# Reading the interface of a minibinder on a DUF3006 domain

## The target surface and the starting design

Near the end of the target chain, a helix presents a phenylalanine, a broad, greasy aromatic ring that offers a binder something to rest against. The target is a DUF3006 domain-containing protein from *Proteocatella*, and the binder is a 79-residue minibinder. Every structure and every effect on binding described here is a prediction model's output, presumably a reasonable guess, but not a measurement.

Target sequence: MIKAVIDRFEGEYAVAEISCSEEIFFIDILNENFESLPCEGDVIAIESVNGALLSCKDGYLTDSAHELLGLLCRPVICVIQLCPEETGKRKERIDALASELFED

Starting binder sequence: SAQREKNRMLIIRMKKEAKKHKKLAQKVPPKIRKMVLSTIKSVQITLAKKMVSNTEIEMLLKTLVSIKRTLKAAIAAMQ

The predicted pose of the binder on its target:
């Protein structure tokens, strides 16, 4: 599976930031492809597109994973899970950094 | 959204902290000062973007914390 963070919504699309350890980039996901629409800042897991499982190998996406992610801007059969635990961990990490930075 | 509002506030506060770090950098040895000021310039450029992504927010926070720690250590070493 491939983790992403929902950055914003633009029209009928969620703009998601994909991060595999060594790669960071944006994709557009048609809102209709979500079973439950996420919120900005949510972590999601993209498990499959058109029945093909997605994975990150040695910190990089395969060529086929890049192609499959590119299909998410259109109506497709996919499995996307919301990750509430990871969303919470991300918020805690950001809050801790902000607390240290803004502390006098 | 709540996330967008939080990010907006973080950006405003980080801009203030970058200015504080810039002033504090004047108090440290020249080699450290040059390195820190170069990094602060990169941070300020990224903070000035029209759209700062969620990943950029986290990276900017990490970078500014690192600068803060470096400056504190350098000032303490001079005492």
């Amino acid at each position: 599976m491939i983790k992403a963070v929902i950055d914003r919504f633009e029209g009928e699309y969620a703009v998601a930031e994909i991060s595999c350890s060594e790669e960071i980039f944006f994709i557009d996901i048609l809102n209709e492809n979500f079973e439950s629409l996420p919120c900005e800042g949510d972590v999601i897991a993209i498990e499959s597109v058109n029945g093909a499982l997605l994975s990150c190998k040695d910190g990089y996406l395969t060529d086929s994973a890049h192609e499959l992610l590119g299909l998410l801007c259109r109506p497709v059969i996919c499995v996307i899970q919301l990750c509430p635990e990871e969303t919470g961990k991300r918020k805690e990490r950001i809050d801790a950094l902000a607390s240290e930075l803004f502390e006098d | 959204s709540a996330q967008r509002e939080k990010n907006r506030m973080l950006i405003i506060r980080m801009k203030k902290e970058a200015k504080k770090h810039k002033k504090l950098a004047q108090k440290v040895p020249p080699k450290i000062r040059k390195m820190v000021l170069s990094t602060i310039k990169s941070v300020q450029i990224t903070l000035a973007k029209k759209m700062v992504s969620n990943t950029e927010i986290e990276m900017l926070l990490k970078t500014l914390v690192s600068i803060k720690r470096t400056l504190k250590a350098a000032i303490a070493a001079m005492q």

That phenylalanine is target Phe102. In the starting design, Leu10, Arg13, Met14 and Glu17 of binder helix 1 all lie against it. Binder helix 3 runs along the same target helix: Leu61, Lys62, Leu64 and Val65 cover target Leu97, Ala98 and Leu101, while Glu58 and Arg69 form salt bridges with target Arg93 and Glu100. At the other end of the site, polar binder residues meet target Asp7, Glu17 and Glu40. This design is the first baseline; a mutant replaces it only when it is predicted to bind better.

## Helix 3, the loop before it, and a lysine on helix 1

The first mutant carries Glu58→Tyr, in helix 3, and its predicted affinity is about the same, so the baseline stays. Glu58 forms a salt bridge with target Arg93. Tyr58 hydrogen-bonds to Arg93 instead and spreads over Arg90, Ile94 and Leu97. The wider aromatic contact probably offsets the lost charge pairing.

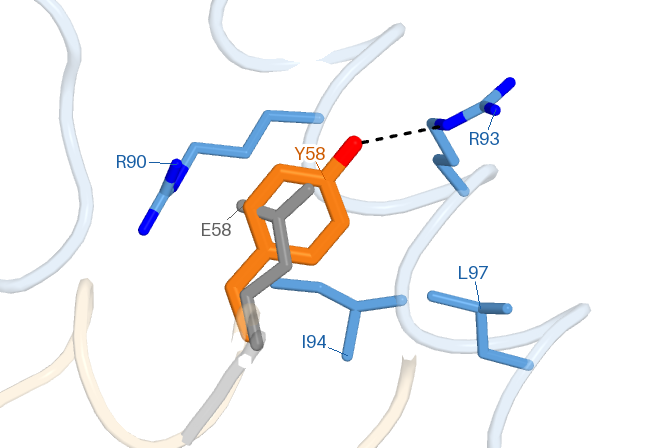
Glu58→Tyr beside target Arg90, Arg93, Ile94 and Leu97, with the old side chain gray, the new one orange and the target's residues blue. Dashes in these pictures mark polar contacts in a single prediction; the discussion ignores those that don't recur across predictions.

Next comes Lys23→Arg, in helix 1. It is expected to leave affinity essentially unchanged, and the baseline stands. Neither side chain has a steady contact with the target, and both are positively charged, so little changes at the interface.

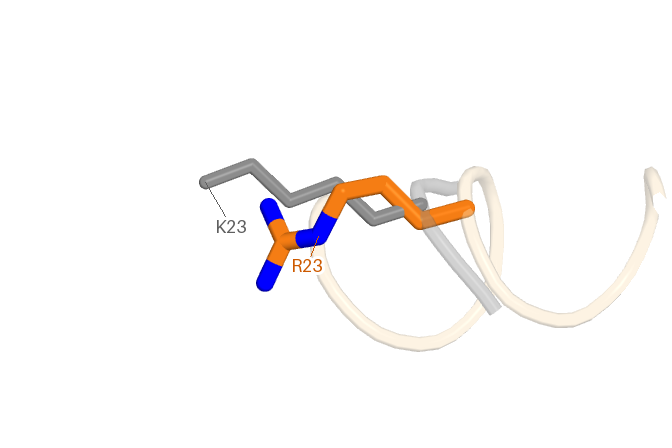
Lys23→Arg, with no target residue close enough to be drawn.

Lys50→Pro alters the loop before helix 3. This mutant too is expected to bind about as well as the baseline, which is kept. Position 50 touches nothing on the target before or after, although Leu61 gains a contact with target Ile94.

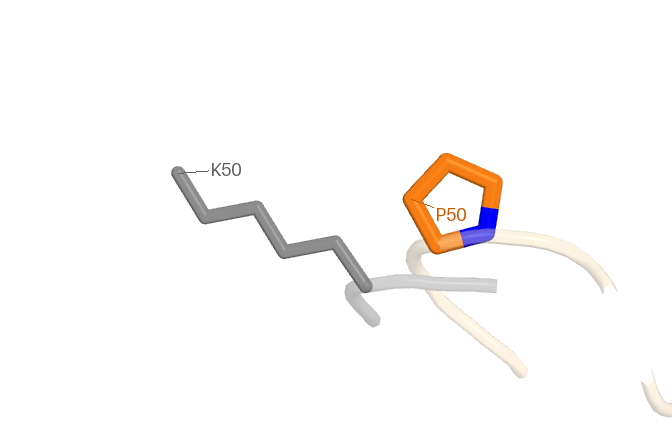
Lys50→Pro, with no target residue close enough to be drawn.

With Thr55→Arg, at the start of helix 3, predicted affinity neither rises nor falls appreciably, and the baseline remains. Thr55 hydrogen-bonds to target Glu17. Arg55 keeps a hydrogen bond there through its backbone and also reaches Ser19. No salt bridge with Glu17 appears, which may be why the added positive charge brings no clear benefit.

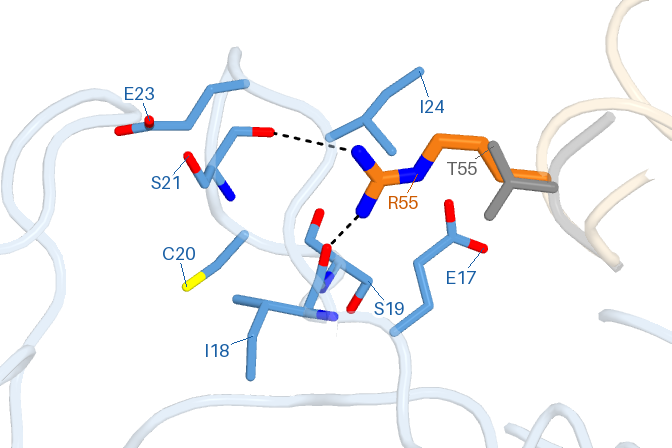
Thr55→Arg near target Glu17, Ser19 and Ile24.

Asn54→Glu, one residue earlier, is expected to enhance affinity, and this mutant becomes the new baseline. The backbone of residue 54 hydrogen-bonds to target Asp7 and Arg90 in both designs. Glu54 adds a salt bridge with Arg90 and lies against Val5, Asp7 and Gly41. The new pairing of opposite charges is a likely reason for the gain.

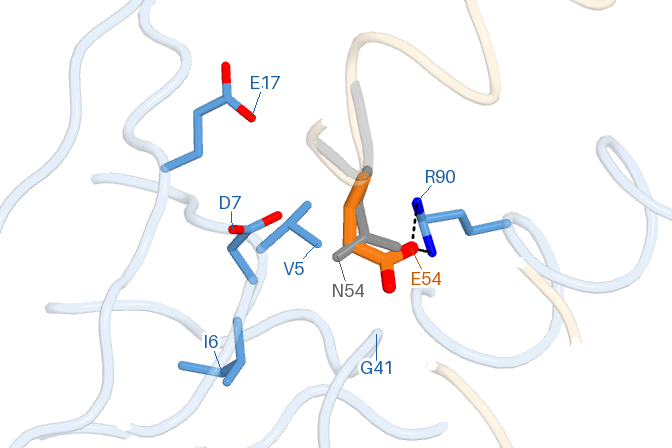
Asn54→Glu among target Val5, Asp7, Glu17, Gly41 and Arg90.

## Across both contact helices

The next mutant combines Met51→Lys, Leu61→Gln, Lys68→Arg and Arg69→Leu, and is expected to be a far weaker binder; the baseline is unchanged. In that baseline, Leu61 covers target Ile94, Leu97 and Ala98, Lys68 hydrogen-bonds to the backbone of Glu100, Leu101 and Glu103, and Arg69 pairs with Glu100. Met51 makes only slight contact with Arg8. The model finds no placement of the mutant it can trust, so its new contacts cannot be read. Losing a greasy side chain at 61 and a positive charge at 69 may both hurt, but the mutations are not separated.

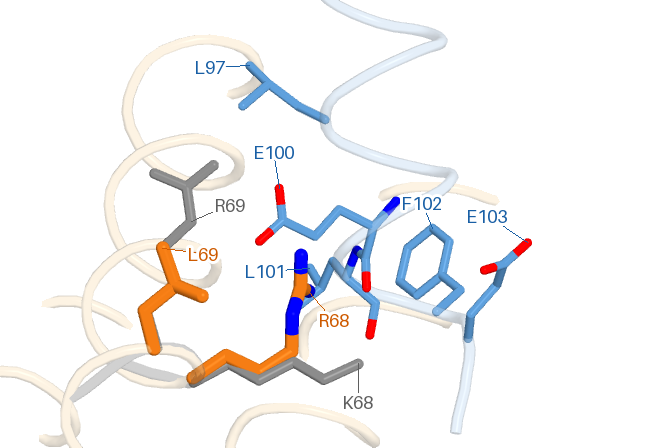
Lys68→Arg and Arg69→Leu, laid onto the earlier design's pose, near target Glu100, Leu101 and Glu103.

Glu17→Gly, Glu54→Gln, Val65→Pro and Lys68→Ile come together in another mutant, whose predicted affinity falls steeply. The baseline is retained. It has binder Glu17 against target Leu101 and Phe102, Glu54 paired with Arg90, and Val65 against Leu97, Glu100 and Leu101. Again the mutant has no reliable predicted placement. Proline tends to disrupt the middle of a helix, so Val65→Pro is a plausible contributor, though nothing here isolates it.

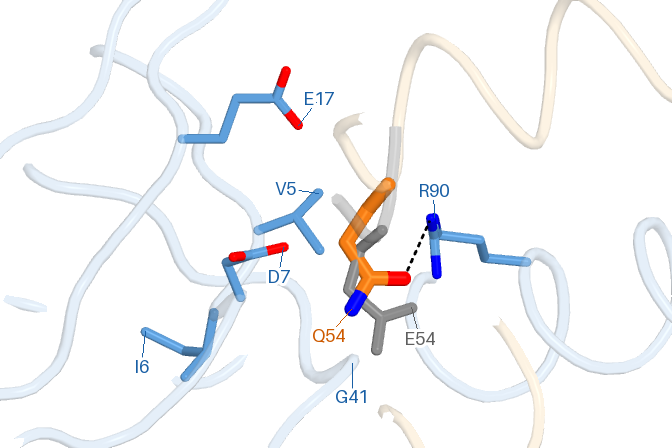
Glu54→Gln near target Val5, Asp7, Glu17, Gly41 and Arg90.

Ser1→Gln, Arg13→Lys, Met51→Ser and Arg69→Lys make up the following mutant, also expected to be a much weaker binder, and the baseline holds. Ser1 loses its hydrogen bond to target Glu40, and Met51 its faint touch on Arg8. Lys13 still lies against Phe102, and Lys69 still pairs with Glu100. Leu61 and Lys68 each lose one contact, with Ile94 and Leu101. These modest changes do not explain so large a drop.

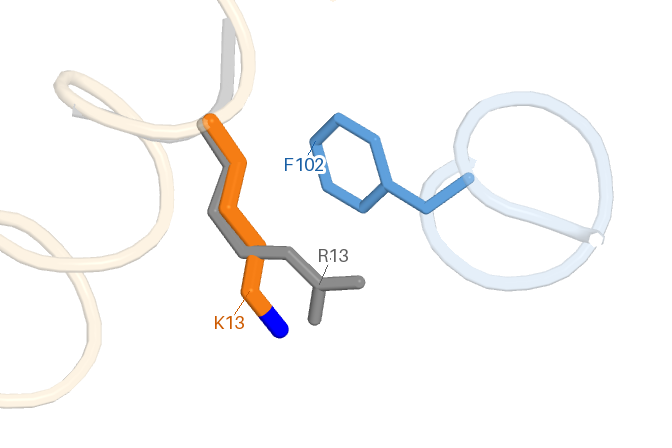
Arg13→Lys beside target Phe102.

Then Gln3→Glu, Arg13→Val, Glu54→Arg and Glu58→Ser are made together. This mutant is expected to reduce affinity greatly, so the baseline carries on. Arg54 drops the salt bridge with target Arg90 and forms one with Glu40, while Ser58 loses the pairing with Arg93. Glu3 only grazes Glu40 and Lys91, and Met14 comes away from Phe102, though Val13 remains on it. The loss of two salt bridges to target arginines may matter more than the one gained, but the four effects cannot be separated.

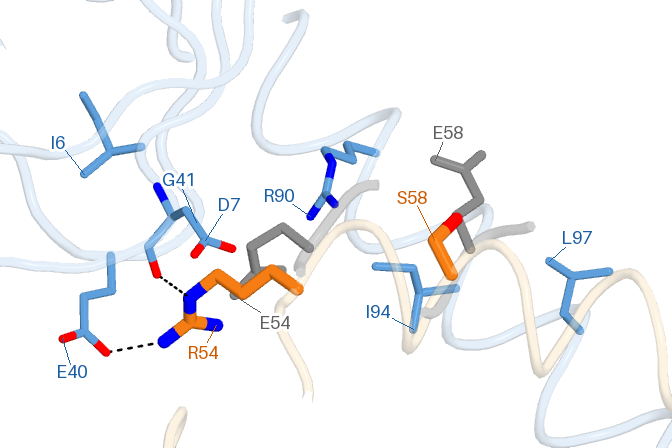
Glu54→Arg and Glu58→Ser near target Asp7, Glu40, Gly41, Arg90 and Leu97.

## The middle of helix 3 and the polar edge

Val65→Phe stands alone, and predicted affinity falls far below the baseline, which stays in place. Val65 touches target Leu97, Glu100 and Leu101; Phe65 keeps only Glu100. Nearby, Arg69 loses its salt bridge with Glu100, and Lys62 sits close to the like-charged Arg93. The larger ring probably does not fit the space that valine fills.

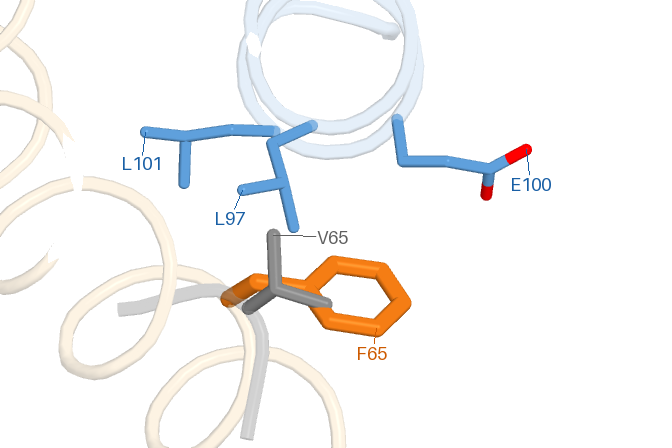
Val65→Phe beside target Leu97, Glu100 and Leu101.

The next mutant has Gln3→Asn, Glu54→Asn, Thr55→Glu and Ile67→Val. It is expected to be a stronger binder, and it becomes the new baseline. Asn3 hydrogen-bonds to the side chain and backbone of target Asp7, while its own backbone bonds to Glu40. Asn54 gives up the salt bridge with Arg90 but hydrogen-bonds to Asp7 and target Glu17. Glu55 reaches Ile24, despite sitting near the like-charged target Glu17. Arg4 switches its salt bridge from Glu40 to Asp7, and the backbone of Ala2 now bonds to Glu40. Residue 67 has no steady target contact in either form. The denser polar network around Asp7 may underlie the gain, but no single mutation can claim it.

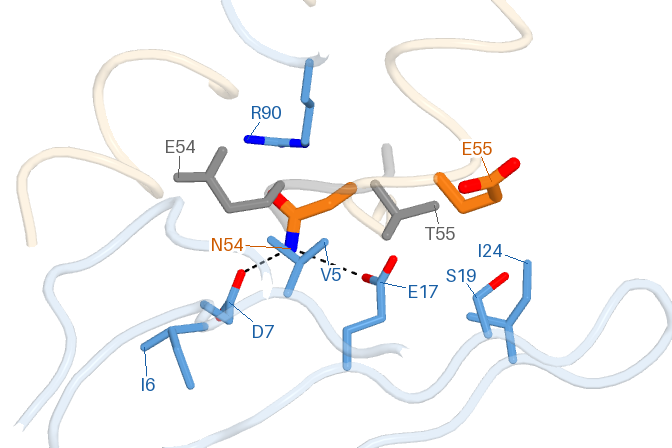
Glu54→Asn and Thr55→Glu near target Val5, Asp7, Glu17, Ile24 and Arg90.

Glu17→His, Ala48→Ser, Asn54→Ser and Arg69→Lys follow as a set, and the mutant is expected to be far weaker than the baseline, which does not change. Ser54 loses the side-chain hydrogen bonds to target Asp7 and Glu17, keeping only a backbone bond, now to Arg90. Asn3 loses its side-chain bonds to Asp7 as well. His17 still meets Phe102 but not Leu101, Lys69 keeps its salt bridge, and residue 48 touches nothing. The thinner polar network is a reasonable suspect, not a proven one.

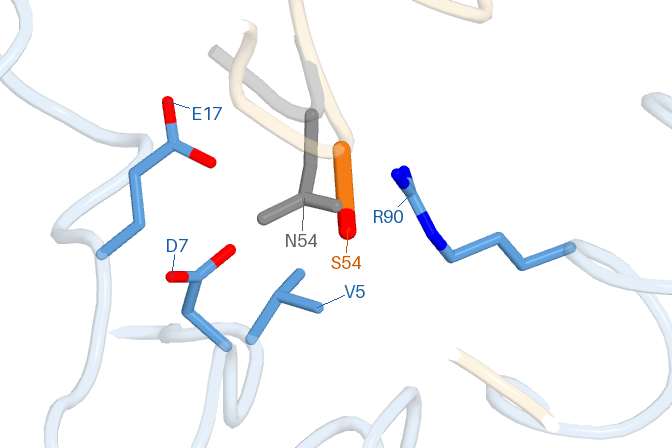
Asn54→Ser near target Val5, Asp7, Glu17 and Arg90.

## Charges along helix 1

Arg4→Glu, Glu17→Lys, Lys20→Glu and Lys62→Thr form a mutant with lower predicted affinity, and the baseline is kept. Glu4 now sits near target Asp7, a like charge, though it pairs with Arg8. Lys17 stays against Leu101 and Phe102 and gains a salt bridge with Asp104. Lys20 loses a faint touch on Asp104, and Thr62 only brushes Leu97. Repulsion at Asp7 may outweigh the new pairings, but this set does not isolate it.

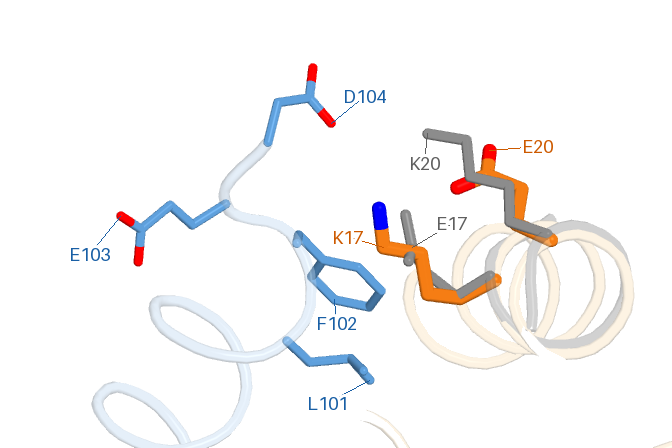
Glu17→Lys and Lys20→Glu near target Leu101, Phe102, Glu103 and Asp104.

## Helix 3 revisited

Val65→Phe is now tried in the newer baseline. It is expected to reduce affinity here too, less drastically than before, and the baseline stays. Phe65 keeps Leu97 and Glu100 but loses Leu101. Arg69 again loses its salt bridge with Glu100, and Lys68 loses one of its hydrogen bonds, to the backbone of Glu103. As before, the bulkier side chain seems to disturb its neighbors.

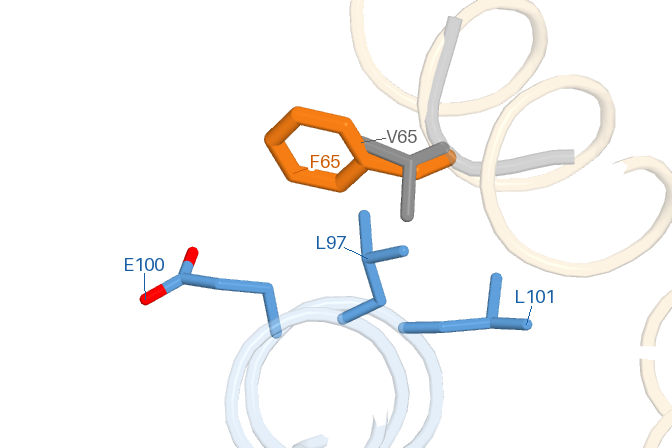
Val65→Phe in the newer baseline, beside target Leu97, Glu100 and Leu101.

With Glu55→Leu, predicted affinity drops sharply; the baseline survives. Leu55 keeps the backbone hydrogen bond to target Glu17 and removes the like charge, yet loses Ile24. Farther off, Asn3 loses its side-chain bonds to Asp7, and Ala2 its backbone bond to Glu40. A greasy side chain may suit this polar edge poorly, but the local contacts alone do not account for the size of the fall.

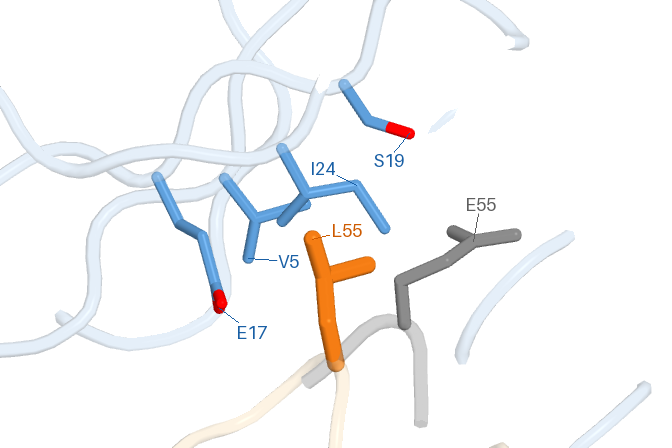
Glu55→Leu near target Val5, Glu17, Ser19 and Ile24.

## The first turn of helix 1

Ala2→Asn is expected to make a weaker binder, so the baseline is kept. The backbone hydrogen bond from residue 2 to target Glu40 disappears, leaving a light touch. Asn3 again loses its side-chain bonds to Asp7, and Arg4 moves close to the like-charged Arg8. The larger, polar side chain probably upsets this tightly connected turn.

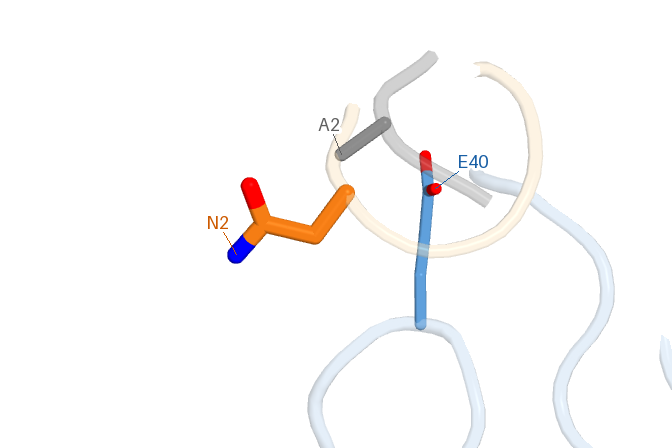
Ala2→Asn beside target Glu40.

Arg4→His is expected to weaken binding severely, and the baseline is not replaced. Arg4 forms a salt bridge with target Asp7; His4 has a hydrogen bond to Asp7 and also contacts Arg8. Asn3 loses its side-chain bonds to Asp7 once more. Histidine is often uncharged near neutral pH, so it is likely a poorer partner for an aspartate.

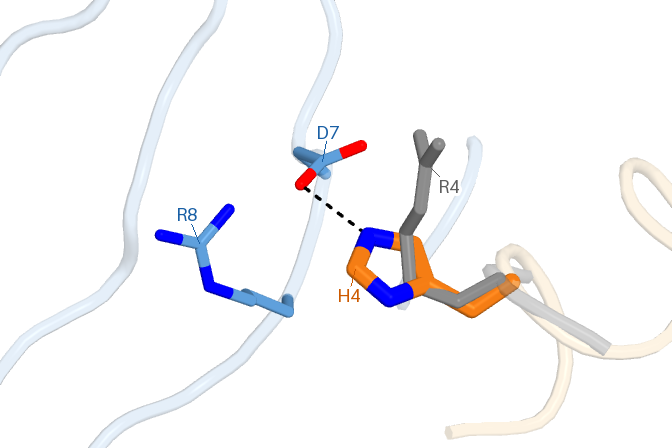
Arg4→His beside target Asp7 and Arg8.

## The final design and what this target wants

The best design overall is the mutant that introduced Asn3, Asn54, Glu55 and Val67. Since residue 54 is asparagine again, it differs from the start at positions 3, 55 and 67, and it is predicted to bind far more strongly.

Final binder sequence: SANREKNRMLIIRMKKEAKKHKKLAQKVPPKIRKMVLSTIKSVQITLAKKMVSNEEIEMLLKTLVSVKRTLKAAIAAMQ

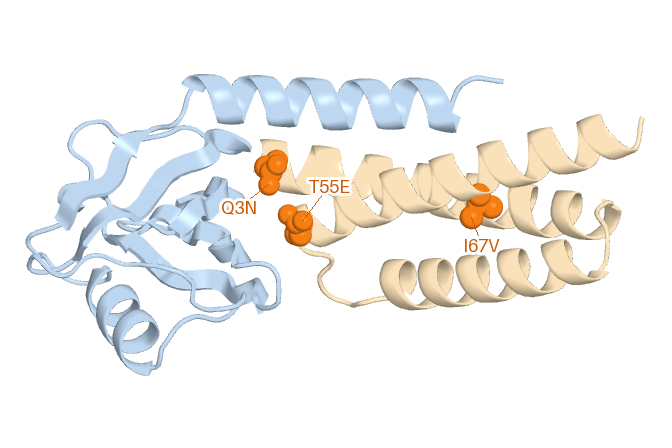
The whole final complex, with the target pale blue, the binder pale orange, and the side chains that differ from the start shown as orange spheres.

The predictions favor a binder that treats this site as two regions. Along the target's helix, they favor a compact, greasy residue at 65: phenylalanine does worse in both baselines, and proline appears only in a failing set. Leucines at 10, 61 and 64 cover Phe102, Leu97 and Leu101, and a positive charge at 69 pairs with Glu100, though lysine there has appeared only in losing combinations. Position 58 accepts glutamate or tyrosine, both of which engage Arg93.

Around target Asp7, Glu17 and Glu40, the predictions favor small polar side chains at 3 and 54, a small alanine at 2, and arginine at 4. Position 54 depends on its surroundings: glutamate helps the first baseline, while asparagine works in the final network. At 55, glutamate is favored over leucine in the final design, even beside a like charge. Asn3's side-chain bonds to Asp7 vanish in four of the weaker mutants, which makes them worth protecting, although that pattern is not proof of cause. What to avoid is extra bulk at 65, a greasy residue at 55, and the loss of positive charge at 4.